Interviewer: The surface this minibinder covers on the transcriptional activator CzcR is mostly helical, with an adjoining loop.

The target sequence is MATVLVVEDEPNVRKLVAVNLSSRGYAVLEAMNVPQALDCLRTTLPDLMILDIKLPEMTGWDLLTQLAADPNLTVEFPVLVMTASIMEAQIDHDQYPNVVDVLIKPFSATQLMSAIERALRPSAPDRSTWSEF

The starting binder is SRLADLRVESIRPESDDSYDVYGIWRTRDGEESLFMLAVPKEEAENIEAAARYVRRPIERYLN

A model of the two together, with the target as the first chain:
């Protein structure tokens, strides 16, 4: 059973994501801010983190930067970013290598589940993309 | 079960094999939430079918 951590402060968005994950048999961990997300990550290694960029007092990018700097936390799981801003959707792969996709708000439940299933595939596009260029 | 009431309001086709089902749930302690779930096309043929399908995932989430 795969475990997904959802980091999102807006209760309606967080419920939307969590209920859809639960409907597909995923175990769901929820965090409303960076401190809660760090607490979850210290106790459980998820198979996927779904991360809203806009969080209270900090950004989702700040969380990723803190994780990369912390020698006691291993970030080997994929990250699916949620954002309302197309400008924030531009991913520097060298800076955030675990971010595999971005979901632009507003999204449908079908778009959400499609992105999650792609992010959890073991043969994900990183090998195919590299070999083309 | 913590779920007191569940009502499907609408169903929207999103792909060849998936529909988004929209509605409202209420818990026994009075909390009300809007929901949107991705549901297989064959389970979302009408409001009653969609309501039967989404009840279990919502109950699972609430418990």
């Amino acid at each position: 059973m795969a475990t997904v951590l959802v980091v999102e402060d807006e209760p309606n968005v967080r419920k939307l994501v969590a209920v859809n994950l639960s409907s597909r048999g995923y175990a769901v961990l929820e965090a409303m801010n960076v401190p809660q997300a760090l607490d979850c990550l210290r106790t459980t290694l998820p198979d996927l983190m779904i991360l809203d960029i806009k969080l209270p007092e900090m950004t989702g990018w700040d969380l990723l930067t803190q994780l990369a700097a912390d020698p006691n936390l291993t970030v080997e799981f994929p990250v699916l970013v949620m954002t309302a801003s197309i400008m924030e959707a531009q991913i520097d792969h060298d800076q955030y290598p675990n971010v595999v996709d971005v979901l632009i708000k507003p999204f449908s439940a079908t778009q959400l589940m499609s992105a999650i299933e792609r992010a959890l595939r073991p043969s994900a596009p990183d090998r195919s993309t590299w070999s083309e260029f | 079960s913590r779920l007191a009431d569940l009502r499907v309001e609408s169903i929207r086709p999103e792909s060849d094999d998936s529909y988004d089902v929209y509605g409202i749930w209420r818990t026994r302690d009075g909390e009300e939430s809007l929901f949107m779930l991705a549901v297989p096309k064959e389970e979302a043929e009408n409001i009653e079918a969609a309501a039967r399908y989404v009840r279990r995932p919502i109950e699972r989430y609430l418990n």

How do they meet?

Designer: The binder lays two strands, a loop and a helix against target residues from K15 to S23 and from S108 to T110. All structures and binding effects here are computed, not measured in a laboratory. Each trial edits the parent sequence, meaning the best design so far.

Interviewer: Binder A38, in the third strand, rests against target A109 and hydrogen-bonds through its backbone to target N20. Does A38L disrupt association?

Designer: Yes, predicted association suffers. The variant has no reliable placement on the target, so its contacts are unknown. Leucine may be too bulky where the backbone approaches so closely.

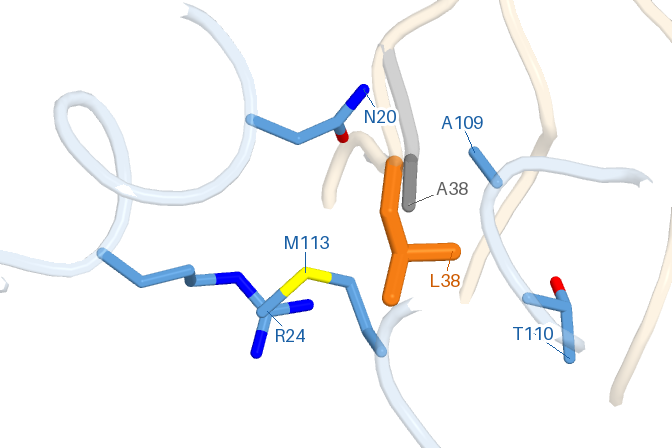
A38L near target N20, R24, A109, T110 and M113, with the old side chain gray, the new one orange and target residues blue. These views use one predicted model apiece and draw its polar contacts as dashes; the text goes by what most predictions agree on, which may be fewer bonds.

Interviewer: Binder D20, in the second strand, touches target A109 and hydrogen-bonds to T110 and the backbone of both. Gain, loss or no change from D20A?

Designer: A large predicted loss, with no dependable bound arrangement. Aspartate suits the exposed backbone NH groups at the start of a helix, and this parent sequence probably relies on that anchor.

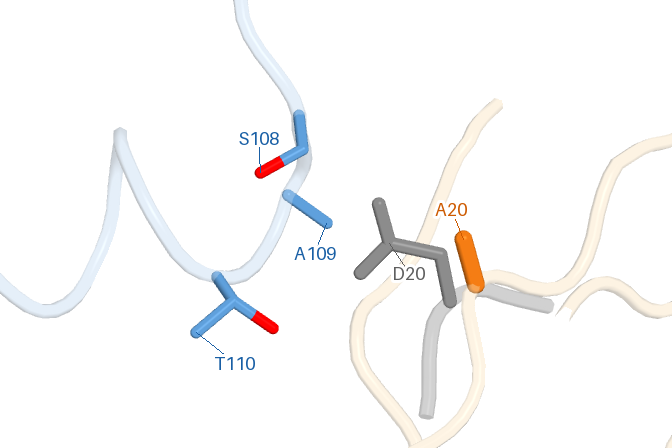
D20A beside target S108, A109 and T110.

Interviewer: Binder loop residue E14 hydrogen-bonds to target S108 and lies against S108 and T110. Does the binder attach better after E14K?

Designer: No, it is predicted to attach less well, and its position becomes uncertain. Lysine cannot accept hydrogen bonds as glutamate does, which may matter beside these target hydroxyls.

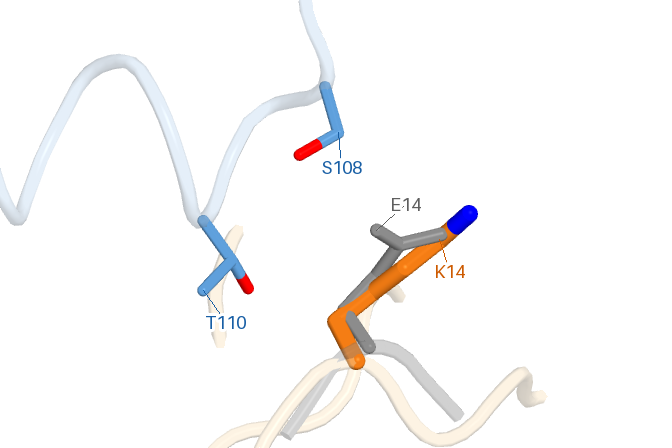
E14K beside target S108 and T110.

Interviewer: P57, in the binder's helix, touches target S23. Does P57A disrupt association?

Designer: No, predicted association improves, and the edit enters the parent sequence. A57 still touches S23. Binder Y53 and R60 now meet target S23 and S22 respectively, and the binder's A38 backbone bonds to target R24. Binder S18 and W25 stop nestling against target T110 and V19. Removing proline plausibly lets the helix settle differently.

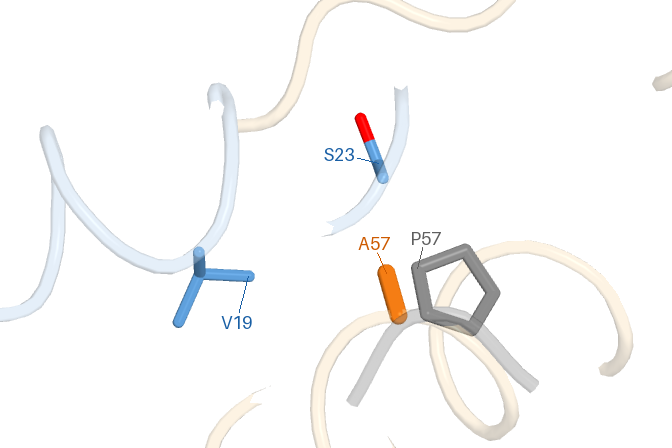
P57A with target V19 and S23.

Interviewer: Binder E14 now just leans on target T110. Gain, loss or no change from E14L?

Designer: A predicted loss. Leucine only grazes target S108 and T110. Taken with lysine, this suggests that the polar patch prefers a carboxylate to either a positive or a greasy side chain.

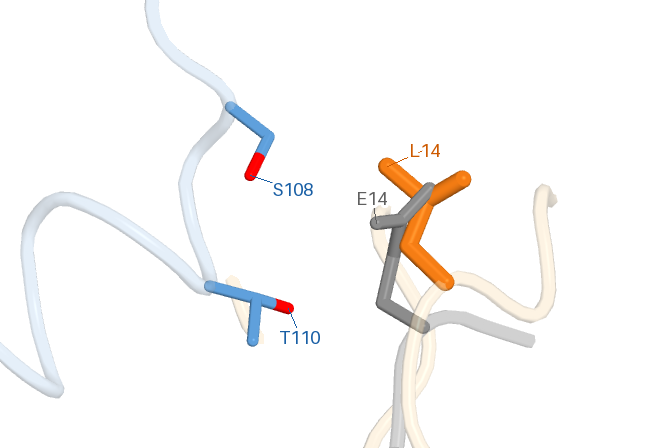
E14L beside target S108 and T110.

Interviewer: Binder helix residue Y61 lies across target K15, A18, V19 and E30, hydrogen-bonding to E30. Is attachment better after Y61D?

Designer: No, predicted attachment is far poorer, with no trustworthy placement. Aspartate probably cannot replace the ring's broad cover, and it would bring negative charge near target E30.

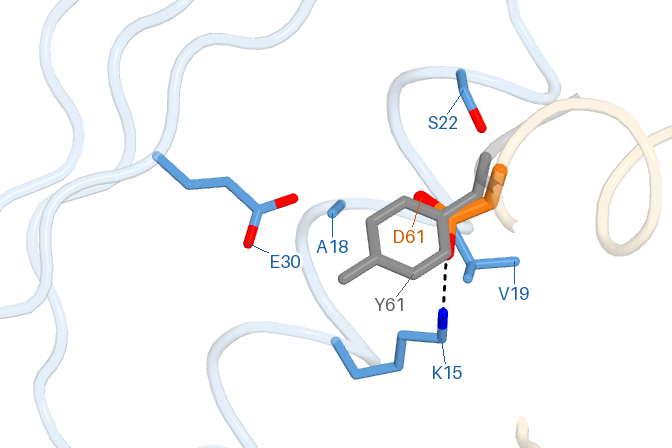
Y61D among target K15, A18, V19, S22 and E30.

Interviewer: Binder D20 still bonds to target A109 and T110. Does D20T disrupt association?

Designer: Yes, modelled association weakens. Threonine merely brushes target A109, and the hydrogen bonds disappear. Its short, neutral side chain seems a poor substitute for the carboxylate.

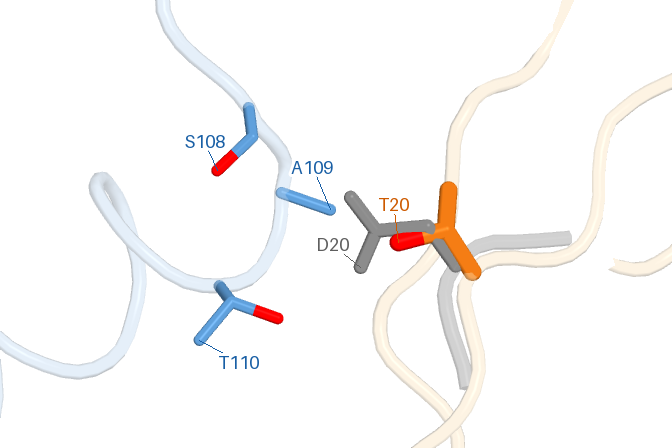
D20T beside target S108, A109 and T110.

Interviewer: Binder L34, in the third strand, has no lasting contact with the target. Gain, loss or no change from L34P?

Designer: A predicted gain, so it is carried forward. P34 sits against target N12. Proline often disturbs strands, but here its ring may add contact while holding the backbone in a suitable shape.

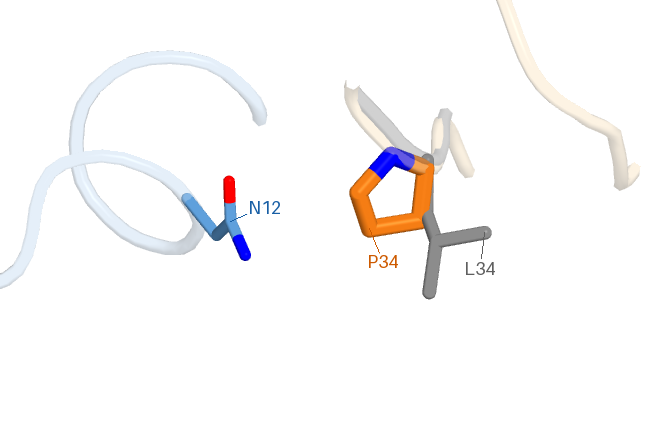
L34P with target N12.

Interviewer: Binder Y61 still covers target K15, A18, V19 and E30. Does the binder attach better after Y61P?

Designer: No, it is expected to attach far less well, and no clear binding position emerges. Proline may distort the helix, but both replacements at this position remove the aromatic ring and its hydroxyl, the likely shared cause.

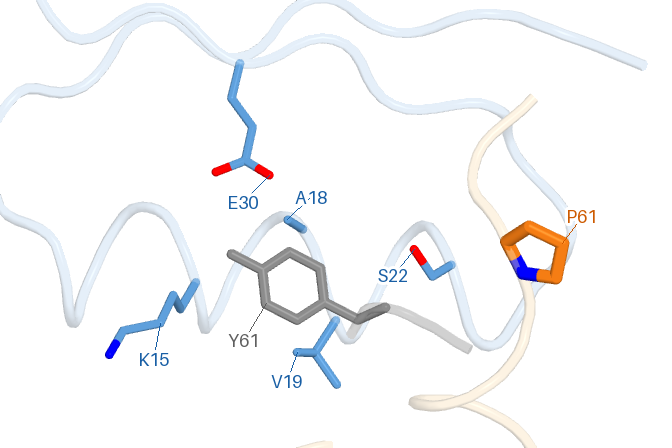
Y61P laid onto the earlier design's pose, with target K15, A18, V19, S22 and E30.

Interviewer: Binder helix residue R60 touches target S22 and hydrogen-bonds to its backbone. Does R60N disrupt association?

Designer: Yes, predicted association drops. N60 keeps no consistent contact with the target. Asparagine can donate hydrogen bonds, but probably lacks the reach.

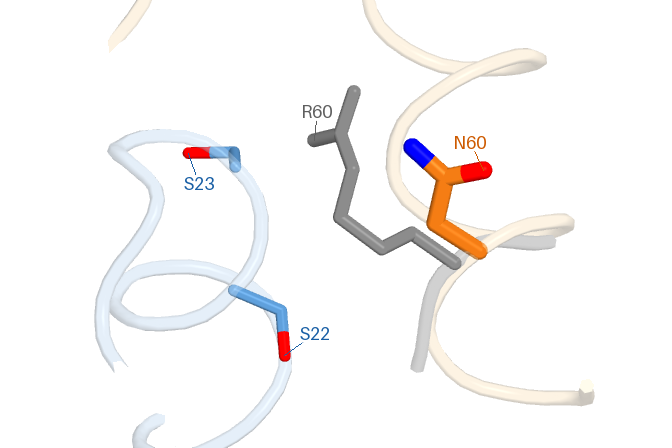
R60N near target S22 and S23.

Interviewer: Gain, loss or no change from R60D, which replaces that same arginine beside target S22?

Designer: A predicted loss. Aspartate hardly reaches S22 and cannot donate a hydrogen bond to a backbone carbonyl. Both replacements suggest that a long donor suits this position.

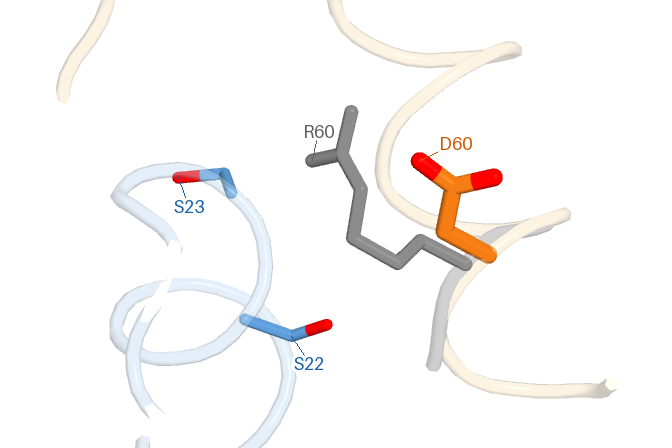
R60D near target S22 and S23.

Interviewer: Binder S33, in the third strand, hydrogen-bonds to target K15. Is attachment better after S33Y?

Designer: Yes, predicted attachment improves, and Y33 joins the parent sequence. It lies against K15, whose long carbon chain suits an aromatic ring. Binder M36 gains contact with target F107, binder I58 meets target V19, and binder R60 bonds to the target's S23 backbone. Together these apparently outweigh a lost salt bridge between binder E31 and target K15.

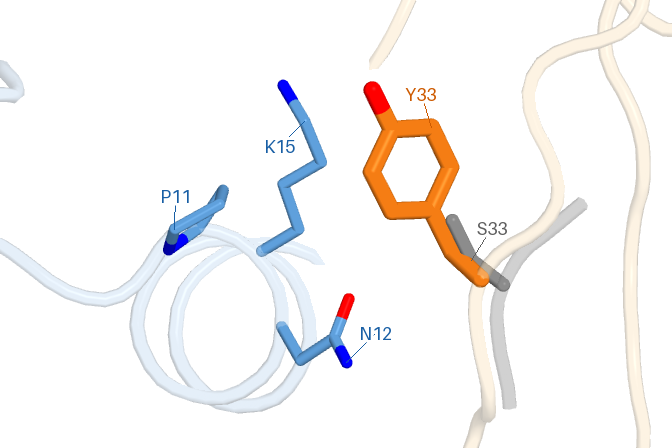
S33Y with target P11, N12 and K15.

Interviewer: Next door, binder E32 only skims target N12. Does E32M disrupt association?

Designer: No, predicted association is about the same, so the parent sequence stays. Methionine also skims N12, while binder R60 loses its bond to target S23. Position 32 may be too peripheral to matter much.

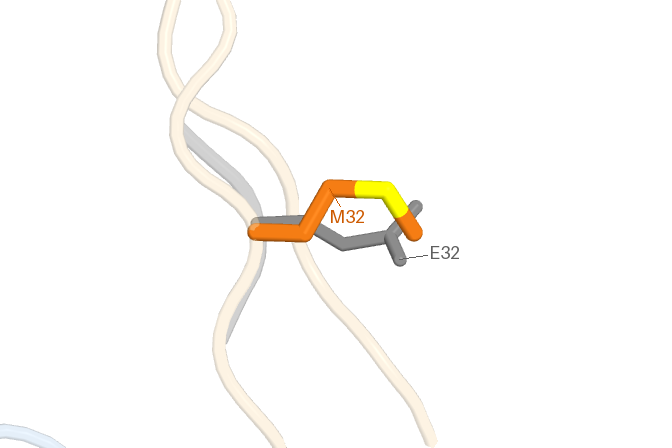
E32M, with no target residue close enough to draw.

Interviewer: In the current parent sequence, D20 retains its bonds to target A109 and T110. Gain, loss or no change from D20A here?

Designer: Essentially no predicted change, and D20 is kept. Alanine scarcely meets target A109, and the bonds from binder A38 to target R24 and binder R60 to target S23 vanish. However, binder E14 now hydrogen-bonds to target T110 and its backbone. That substitute anchor, along with the accumulated edits, may explain why a formerly costly edit is tolerated.

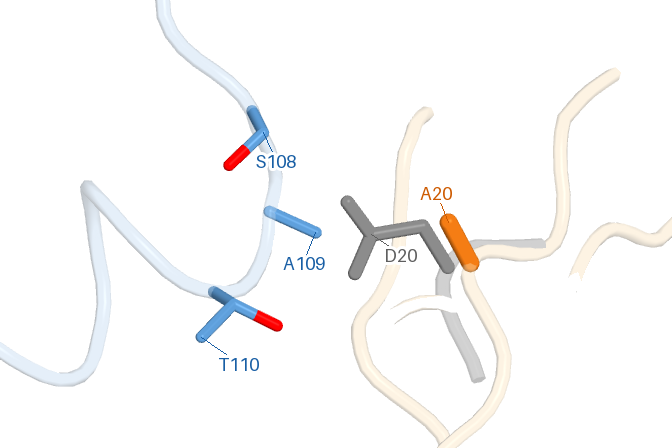
D20A with target S108, A109 and T110.

Interviewer: In the binder's second strand, S18 hydrogen-bonds to target T110, while Y19 makes no regular target contact. Does the binder attach better after S18E/Y19V?

Designer: Yes, it is predicted to attach better, and both edits are kept. E18 trades the T110 bond for a salt bridge with target R24, while V19 stays out of steady contact. The charge pair is a plausible reason, but neither edit appears alone, so the credit cannot be assigned.

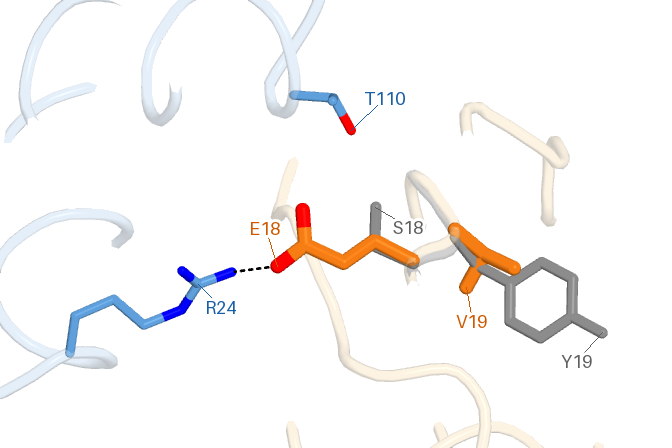
S18E/Y19V with target R24 and T110.

Interviewer: Binder D5, in the first strand, has no persistent target contact. Does D5E disrupt association?

Designer: No, computed association is essentially unaffected, and D5 stays. Glutamate makes no stable contact either, and preserving the charge presumably leaves little to change.

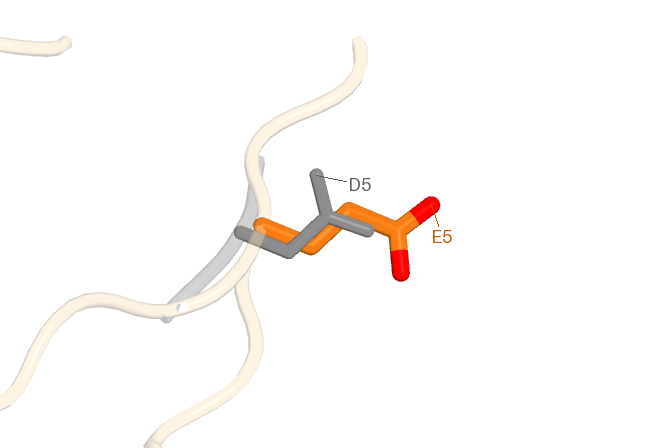
D5E, with no target residue near enough to show.

Interviewer: Which design comes out best overall?

Designer: The one carrying S18E/Y19V/S33Y/L34P/P57A, which is predicted to bind far better than the start and has a confidently modelled interface.

Its sequence is SRLADLRVESIRPESDDEVDVYGIWRTRDGEEYPFMLAVPKEEAENIEAAARYVRRAIERYLN

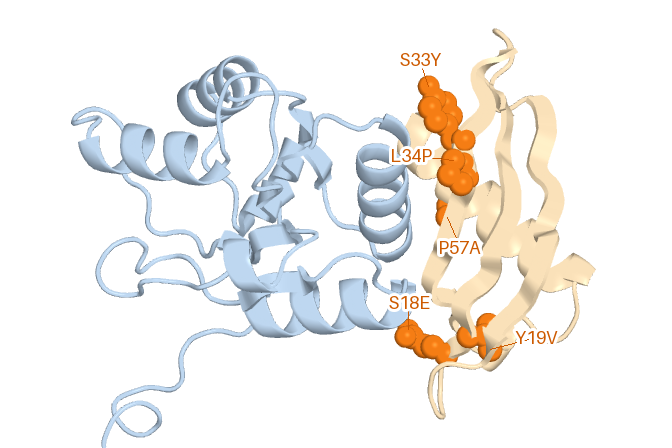
The final complex, with the target pale blue, the binder pale orange and side chains that differ from the start as orange spheres.

Interviewer: What does this target want from a binder?

Designer: The predictions favor a close-fitting strand, with binder M36 and L37 supplying hydrophobic contact around target L16, V19 and F107, and a small A38 bonding through its backbone to target N20 and R24. They favor aromatic rings at binder 33 and 61 against target K15, and proline at binder 34 against target N12. Along the binder's helix, alanine at 57 and a long donor at 60 suit target S22 and S23.

Carboxylates are favored at binder 14 and 20, near target T110, although dependence on D20 varies with the surrounding design. Glutamate at binder 18, facing target R24, is supported only together with V19. The predictions argue against extra bulk at binder 38, lysine or leucine at 14, short side chains at 60 and, especially, giving up the tyrosine at 61.